Researcher: The target is single-stranded DNA-binding protein from Clostridium, possibly just one domain of it: MNNVSLIGRITRDLELKDFNDGKGFYTKFTLAINRIQRKDSQPEADFINVLVWNTLAETMCKYLGKGSQIGLTGRLCSSSYIDKDGNKKYSMEVVAEDFKFLDKKKEIV

The starting binder is a 114-residue nanobody: QVQLVESGGGLVQVGGSLRLSCVVSGSIRSFNLIGWYRQAPGKRREMVADILDGAAPKYAGSVKGRFTISRDNAKKTSYLQMNNVKPEDTGVYYCRLPTLNSYWGQGTQVTVSS

This is the structural model for those sequences.
Amino acid sequence: MNNVSLIGRITRDLELKDFNDGKGFYTKFTLAINRIQRKDSQPEADFINVLVWNTLAETMCKYLGKGSQIGLTGRLCSSSYIDKDGNKKYSMEVVAEDFKFLDKKKEIV
Amino acid sequence: QVQLVESGGGLVQVGGSLRLSCVVSGSIRSFNLIGWYRQAPGKRREMVADILDGAAPKYAGSVKGRFTISRDNAKKTSYLQMNNVKPEDTGVYYCRLPTLNSYWGQGTQVTVSS
Repeated sequence: MNNVSLIGRITRDLELKDFNDGKGFYTKFTLAINRIQRKDSQPEADFINVLVWNTLAETMCKYLGKGSQIGLTGRLCSSSYIDKDGNKKYSMEVVAEDFKFLDKKKEIV
Repeated sequence: QVQLVESGGGLVQVGGSLRLSCVVSGSIRSFNLIGWYRQAPGKRREMVADILDGAAPKYAGSVKGRFTISRDNAKKTSYLQMNNVKPEDTGVYYCRLPTLNSYWGQGTQVTVSS
């Protein structure tokens, strides 16, 4: 089983990117997830990289931006590649499967 | 497992109004984003309107100010109120729930007569 559930705030404006001559879309962003550290210390957060594909990416870029609070479910995925120097590199991302918009703005028109 | 059923289409005169309904049935994880698309003969399917739960609706420029999308989360239903219709609004209207991709219903035909 590979399942991740997160609540956090988007840290930058989203950019919808295409590939495959416009046949596919994606976006990547970092989600800031506050740690449970409420005392007098500086705010601490985990910064989790998120990859979103296709229709979900279009929706998120259309409706969300920097500072949007969301609930997000997905899978934790790793990938590797060989860089120009022959070194194997790893990255970890949450691949989003669903989200909920959590900012309760009621000005709907 | 998930079904989307559009209804309410038909013949409408230019400048008239029509209200479309989309009922979502079956087992869904969330009724989050619901949208309306249309396809005119010989053209590609295009977005008309969508609405994310908790957010203001979004519209294609060609229908902004004339069409209104709404939703009833308890009934898992979306409505598209089409006012001041134009000949270019003619086409088959589909609703879409972007989940595990791209179940389109049969659609409902809207024909605007002059």

How does it sit?

Modeller: Every structure and outcome here is computed by structure prediction, with no binding measured. Numbering is sequential along each chain, not by an antibody scheme.

The binder covers a target helix bearing T55, E58, T59, K62 and Y63, and a strand bearing E97, D98, F99 and F101. In CDR1, S30 hydrogen-bonds to target D98, N32 bonds to the target F99 backbone, and L33 rests on the helix. In CDR2, D50, L52, A55 and K58 surround target Y63. In CDR3, P98 leans on target T55.

Researcher: That design is our first reference. The opening round changes binder G54, which grazes target F101, D103 and K105. How would you categorise G54→H?

Modeller: Affinity-reducing, by prediction, so glycine stays. Histidine keeps those faint contacts and adds one with target K104, which does not explain the loss.

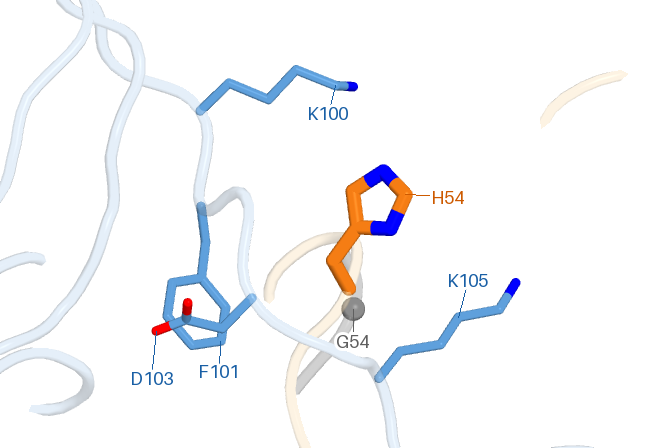
G54→H near target K100, F101, D103 and K105, with the old residue gray, the new side chain orange and target residues blue. Only one of the repeated predictions is pictured each time, with dashes for its possible hydrogen bonds; some don't hold up in repeat predictions, and the text doesn't count them.

Researcher: Binder L33 lies against target T59 and Y63. Is L33→Q worth it?

Modeller: Not for binding; about the same is expected, and leucine stays. Glutamine rests on target T59 and hydrogen-bonds to it, perhaps offsetting the lost packing against Y63.

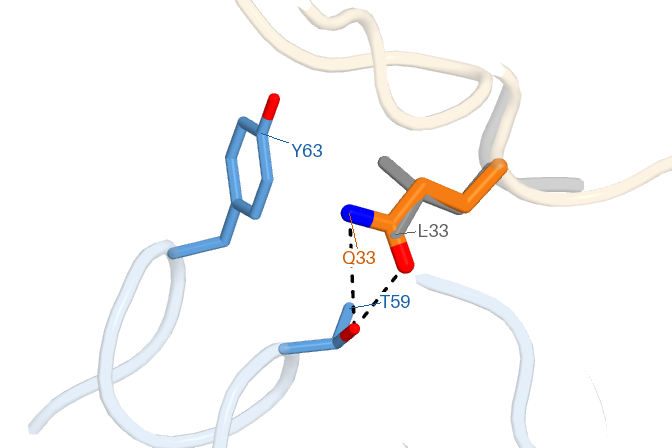
L33→Q beside target T59 and Y63.

Researcher: How does L33→R, replacing the same leucine on target T59 and Y63, alter the interaction?

Modeller: The predicted interaction is greatly diminished, and the binder has no reliable placement. Since glutamine is tolerated, arginine's length or charge is a likelier problem than polarity alone.

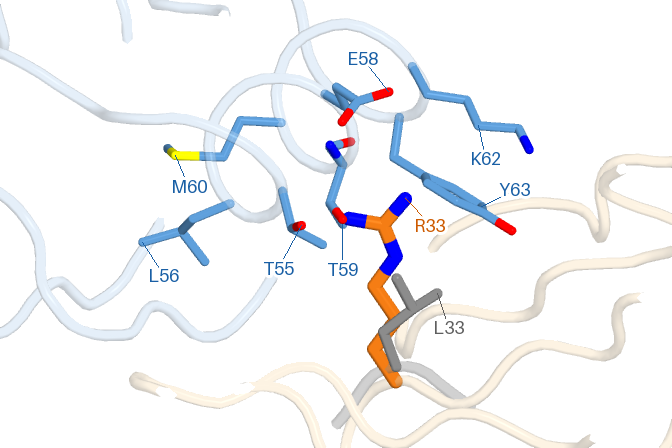
L33→R laid onto the earlier pose, among target T55, E58, T59, K62 and Y63.

Researcher: Binder S30 hydrogen-bonds to target D98, while D50 forms a salt bridge with target K62 and hydrogen bonds with Y63. How does the variant with S30→R and D50→E compare?

Modeller: It is predicted to bind far more weakly than the reference, with no dependable pose. Glutamate keeps the charge, but its extra carbon may disturb the bonding geometry. The arginine could equally be responsible.

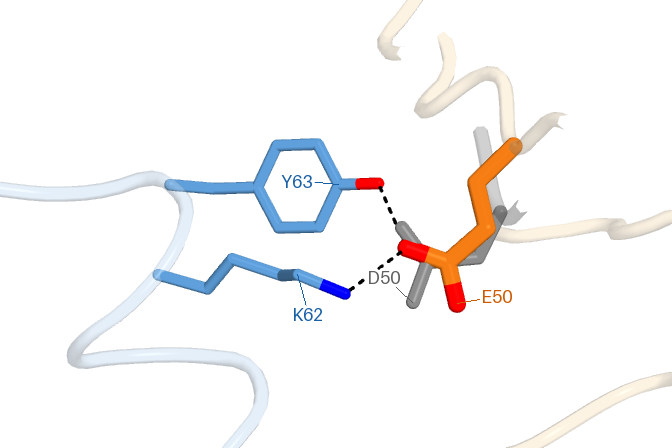
D50→E beside target K62 and Y63.

Researcher: In CDR2, I51 brushes target Y63, and P57 brushes target Y63 and I108. Categorise I51→V with P57→Y.

Modeller: Strongly affinity-reducing in the prediction, which leaves the docking uncertain. Such light contacts explain little, though either substitution might reshape the loop.

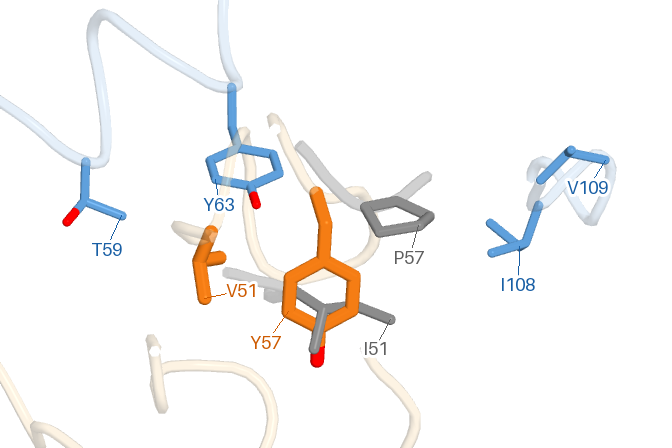
I51→V and P57→Y laid onto the earlier pose, with target T59, Y63, I108 and V109.

Researcher: Binder L52 nestles against target Y63, F99 and F101. Is L52→V worth making?

Modeller: Probably not; binding is predicted to fall sharply, and no convincing pose emerges. Valine is still hydrophobic, but it is shorter and branches closer to the backbone, so it probably cannot fill the space among those aromatic residues.

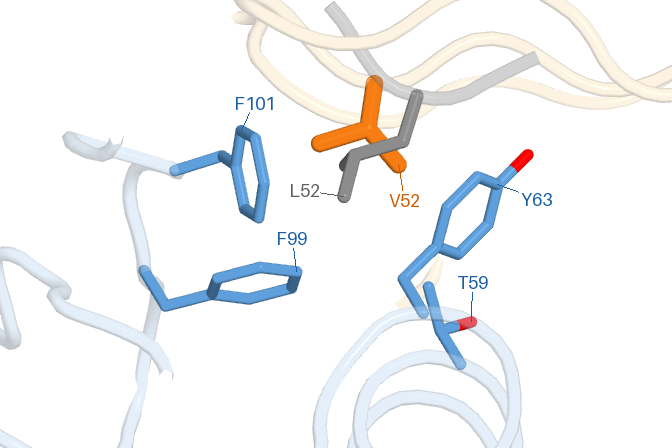
L52→V among target T59, Y63, F99 and F101.

Researcher: Binder S30 bonds to target D98, and P98 sits against target T55. What do S30→N and P98→H do to the interaction?

Modeller: It is predicted to be enhanced, and this becomes the reference. Binder N30 keeps the bond to target D98, packs against it and also bonds to the F99 backbone. Binder H98 only skims target T55 and T59. The added strand contacts may help, but neither substitution is isolated.

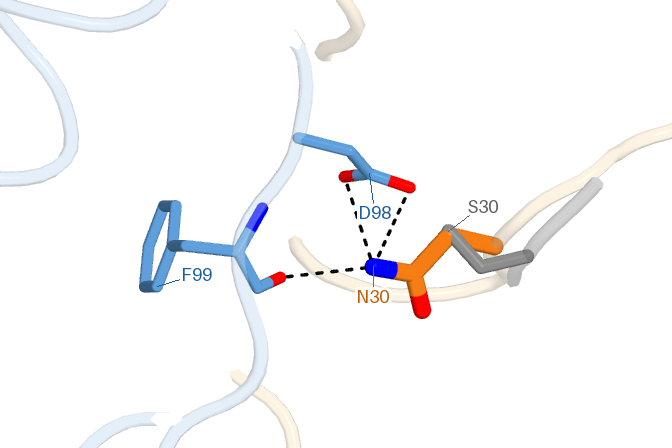
S30→N beside target D98 and F99.

Researcher: In CDR2, G54 grazes target F101 and D103 to K105, A55 rests on target Y63 and F101, and K58 lies along target K62 and Y63. How does a variant with G54→Y, A55→F and K58→R bind?

Modeller: Far more weakly than the reference, as modelled, and its position is unresolved. Two new rings may overcrowd a closely fitting loop, although the arginine cannot be excluded.

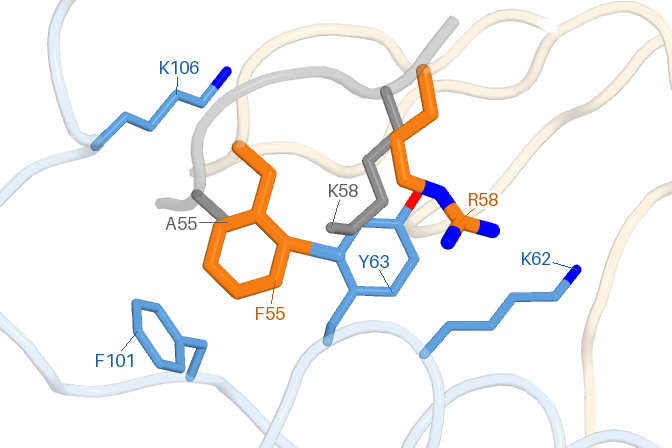
A55→F and K58→R with target K62, Y63, F101 and K106.

Researcher: Binder N32 bonds to the target F99 backbone, L52 sits in the target's aromatic cluster, and D53 lightly touches target K100 and F101. Which category fits N32→T, L52→I and D53→T?

Modeller: Predicted to be strongly affinity-reducing, with no trustworthy pose. Isoleucine branches early, like valine, and threonine may not reach the target backbone, but their shares cannot be separated.

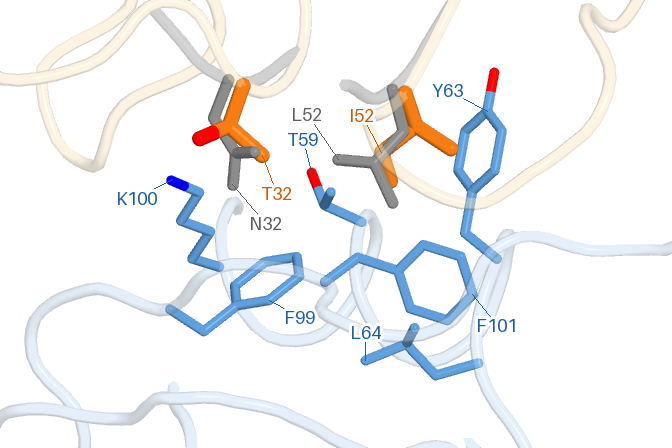
L52→I and N32→T laid onto the earlier pose, near target Y63, F99, K100 and F101.

Researcher: With binder L52 in that cluster and G54 just reaching target F101, is L52→V plus G54→I worthwhile?

Modeller: Probably not; a large drop in binding is predicted, without a settled pose. Valine alone already does that in the starting design, and added bulk nearby does not appear to compensate.

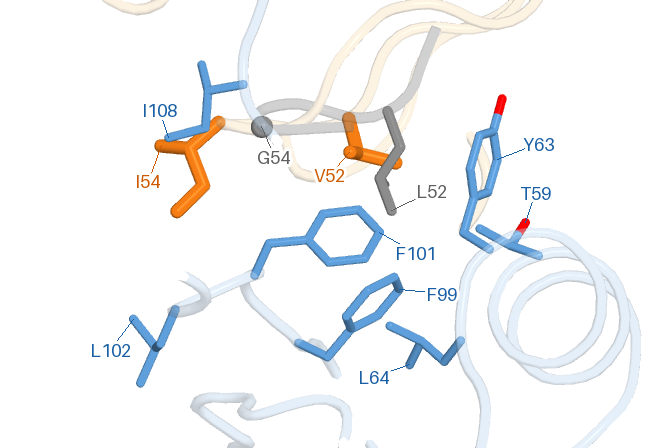
L52→V and G54→I near target Y63, F99, F101 and L102.

Researcher: Binder A56 skims target Y63, and H98 skims target T55 and T59. State how A56→P with H98→E alters the interaction.

Modeller: It is diminished in the prediction, even though binder E98 hydrogen-bonds to target T55. Binder P56 only brushes target Y63 and K105. Glutamate may be repelled by target E58 on that helix, or proline may strain CDR2.

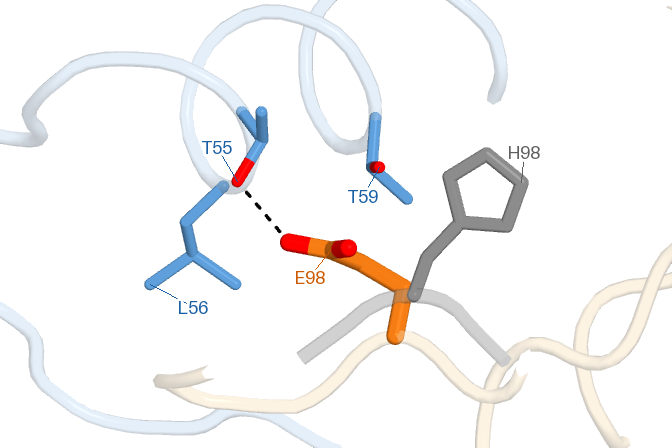
H98→E beside target T55, L56 and T59.

Researcher: Binder D53 grazes target K100 and F101. In CDR3, L100 leans on target E97 and S102 scarcely meets target T55. Describe binding with D53→L, L100→Y and S102→Q.

Modeller: It is expected to be much weaker than for the reference. The binder cannot be placed with confidence, so there are no new contacts to explain which substitution matters.

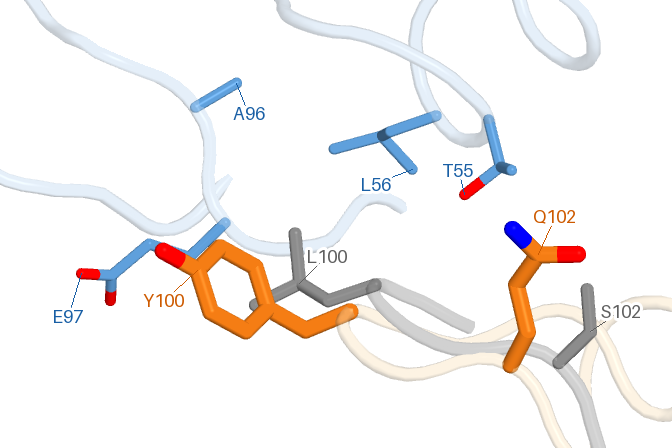
L100→Y and S102→Q with target T55, L56, A96 and E97.

Researcher: Binder T99, in CDR3, makes only glancing contact with target T55 and L56. Categorise T99→N.

Modeller: Affinity-enhancing, as predicted, so N99 joins N30 and H98 in the reference. Asparagine makes the same glancing contacts, and binder L100 loses its packing against target E97. The contacts do not explain the gain; an effect on loop shape is possible.

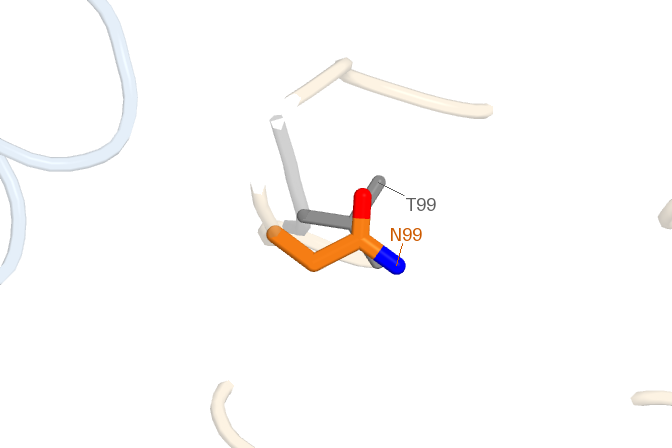
T99→N, with no target residue close enough to be drawn.

Researcher: Binder A55 fits against target Y63 and F101, and S102 brushes target T55. Are A55→P and S102→G worth it?

Modeller: Probably not; predicted binding falls steeply, and the pose becomes doubtful. Proline may distort CDR2 where it meets the rings, while glycine may loosen CDR3.

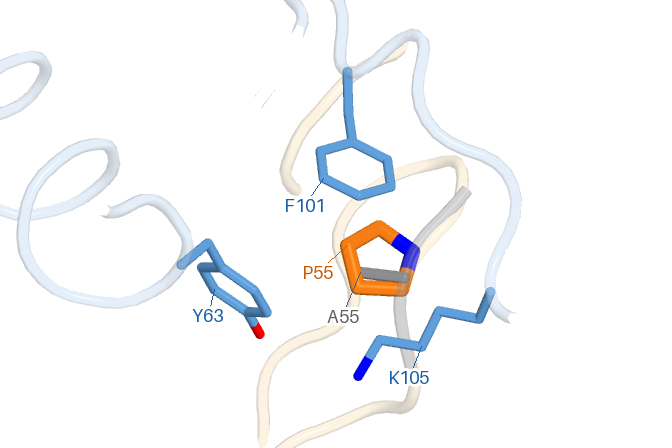
A55→P beside target Y63, F101 and K105.

Researcher: Binder D50 holds target K62 and Y63, L52 contacts the aromatic cluster, and S102 grazes target T55. How do D50→P, L52→M and S102→K affect the interaction?

Modeller: The modelled interaction is greatly diminished, with no clear docking. Proline can supply neither aspartate's salt bridge nor its side-chain hydrogen bonding. That is a plausible cause, though the other substitutions may contribute.

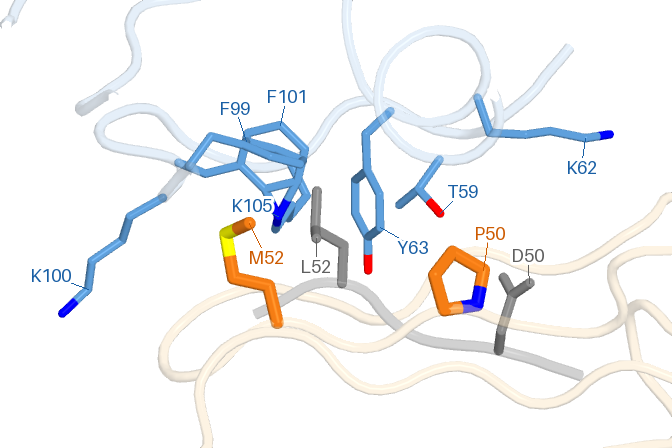
L52→M and D50→P near target K62, Y63, F99 and F101.

Researcher: Binder D53 and G54 touch the target lightly around F101, as S102 does at target T55. How does the D53→N, G54→R and S102→A variant compare?

Modeller: It is predicted to bind far more weakly than the reference. Yet binder R54 lies against target F101 and hydrogen-bonds to the backbone of target F101 and L102, while N53 and A102 on the binder stay marginal. These contacts do not account for the loss, and show that extra bonds need not mean a better design.

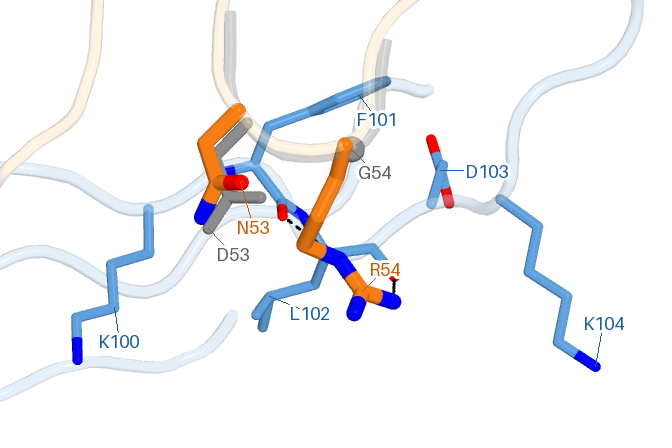
G54→R and D53→N with target K100, F101, L102, D103 and K104.

Researcher: Binder N32 bonds to the target F99 backbone, L52 meets the aromatic cluster, and D53 skims target K100 and F101. Categorise N32→Q, L52→N and D53→W.

Modeller: Strongly affinity-reducing by prediction, and no reliable pose remains. A shorter, polar side chain probably suits the aromatic cluster poorly, though the longer glutamine or bulky tryptophan could also interfere.

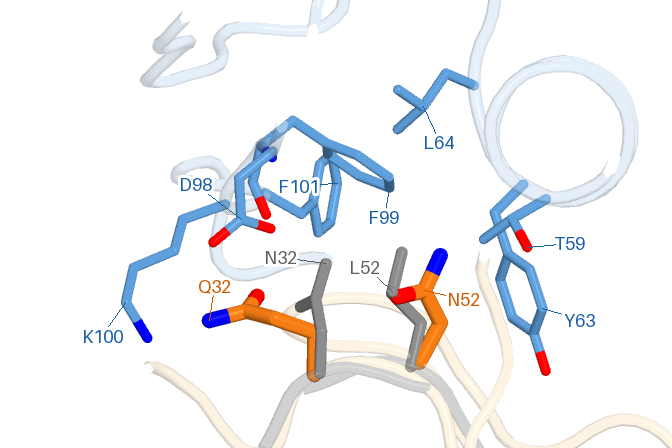
L52→N and N32→Q laid onto the earlier pose, near target Y63, D98, F99 and F101.

Researcher: In the current reference, binder N30 bonds to target D98, K100 and the F99 backbone. Binder P57 has no steady contact, and H98 rests on target T55. Is combining N30→S, P57→G and H98→R worth it?

Modeller: Probably, yes. A gain in binding is predicted, and all three enter the reference. Binder R98 hydrogen-bonds to target T55 and forms a salt bridge with E58. The restored S30 keeps only the bond to target D98, while binder R29 and L100 gain packing on target D98 and E97, respectively. The new charge pair is a likely contributor, but this round does not isolate it.

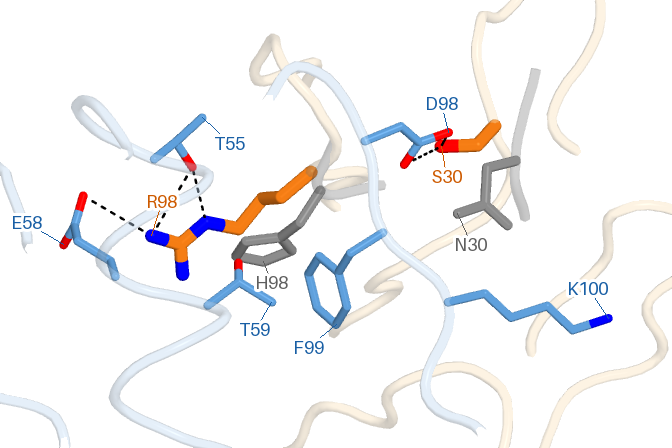
N30→S and H98→R with target T55, E58, T59, D98, F99 and K100.

Researcher: Binder R98 now engages target T55 and E58, N99 brushes target T55 and L56, and S102 grazes target T55. How do R98→A, N99→S and S102→L alter the interaction?

Modeller: It is predicted to be diminished, so the reference stands. Binder A98 and S99 make only faint contact with the helix, while L102 settles against target T55. That packing may not make up for losing the arginine's bonds or the asparagine.

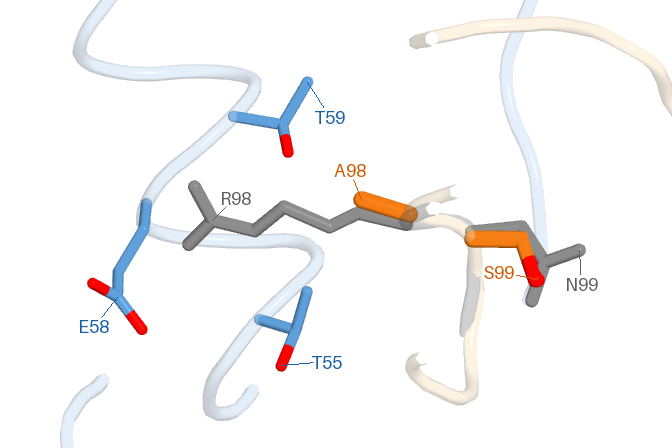
R98→A and N99→S beside target T55, E58 and T59.

Researcher: Which design is best overall?

Modeller: The one that differs from the start by P57→G, P98→R and T99→N: QVQLVESGGGLVQVGGSLRLSCVVSGSIRSFNLIGWYRQAPGKRREMVADILDGAAGKYAGSVKGRFTISRDNAKKTSYLQMNNVKPEDTGVYYCRLRNLNSYWGQGTQVTVSS

It is predicted to bind far better than the starting design, and its interface is modelled with confidence. Here binder R29 also forms a salt bridge with target E97, and the backbone of binder I51 hydrogen-bonds to target Y63.

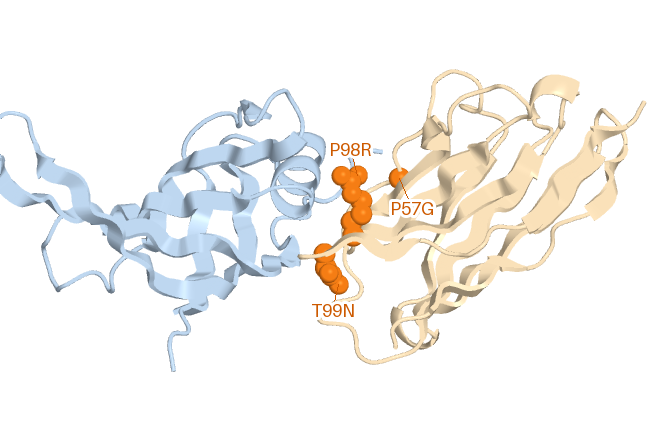
The whole final complex, with the target pale blue, the binder pale orange and side chains that differ from the start as orange spheres.

Researcher: What does this target want from a binder?

Modeller: The predictions favor a close CDR2 fit around target Y63, F99 and F101. Leucine at binder position 52 has the clearest support, since valine alone is very costly. Around it, the favored designs keep a small A55, K58 along the helix, and D50 pairing with target K62 and Y63, although those positions change only in combinations.

In CDR1, they favor serine or asparagine at 30 and asparagine at 32 for hydrogen bonds to the target strand, with leucine or glutamine at 33. In CDR3, they favor asparagine at 99, for reasons the contacts leave open, and arginine at 98 facing target T55 and E58, whose gain comes alongside other substitutions.

They argue against shortening binder L52 or putting arginine at 33. Less certainly, they disfavor glutamate at 98, larger side chains at 54 and 55, and new prolines in CDR2.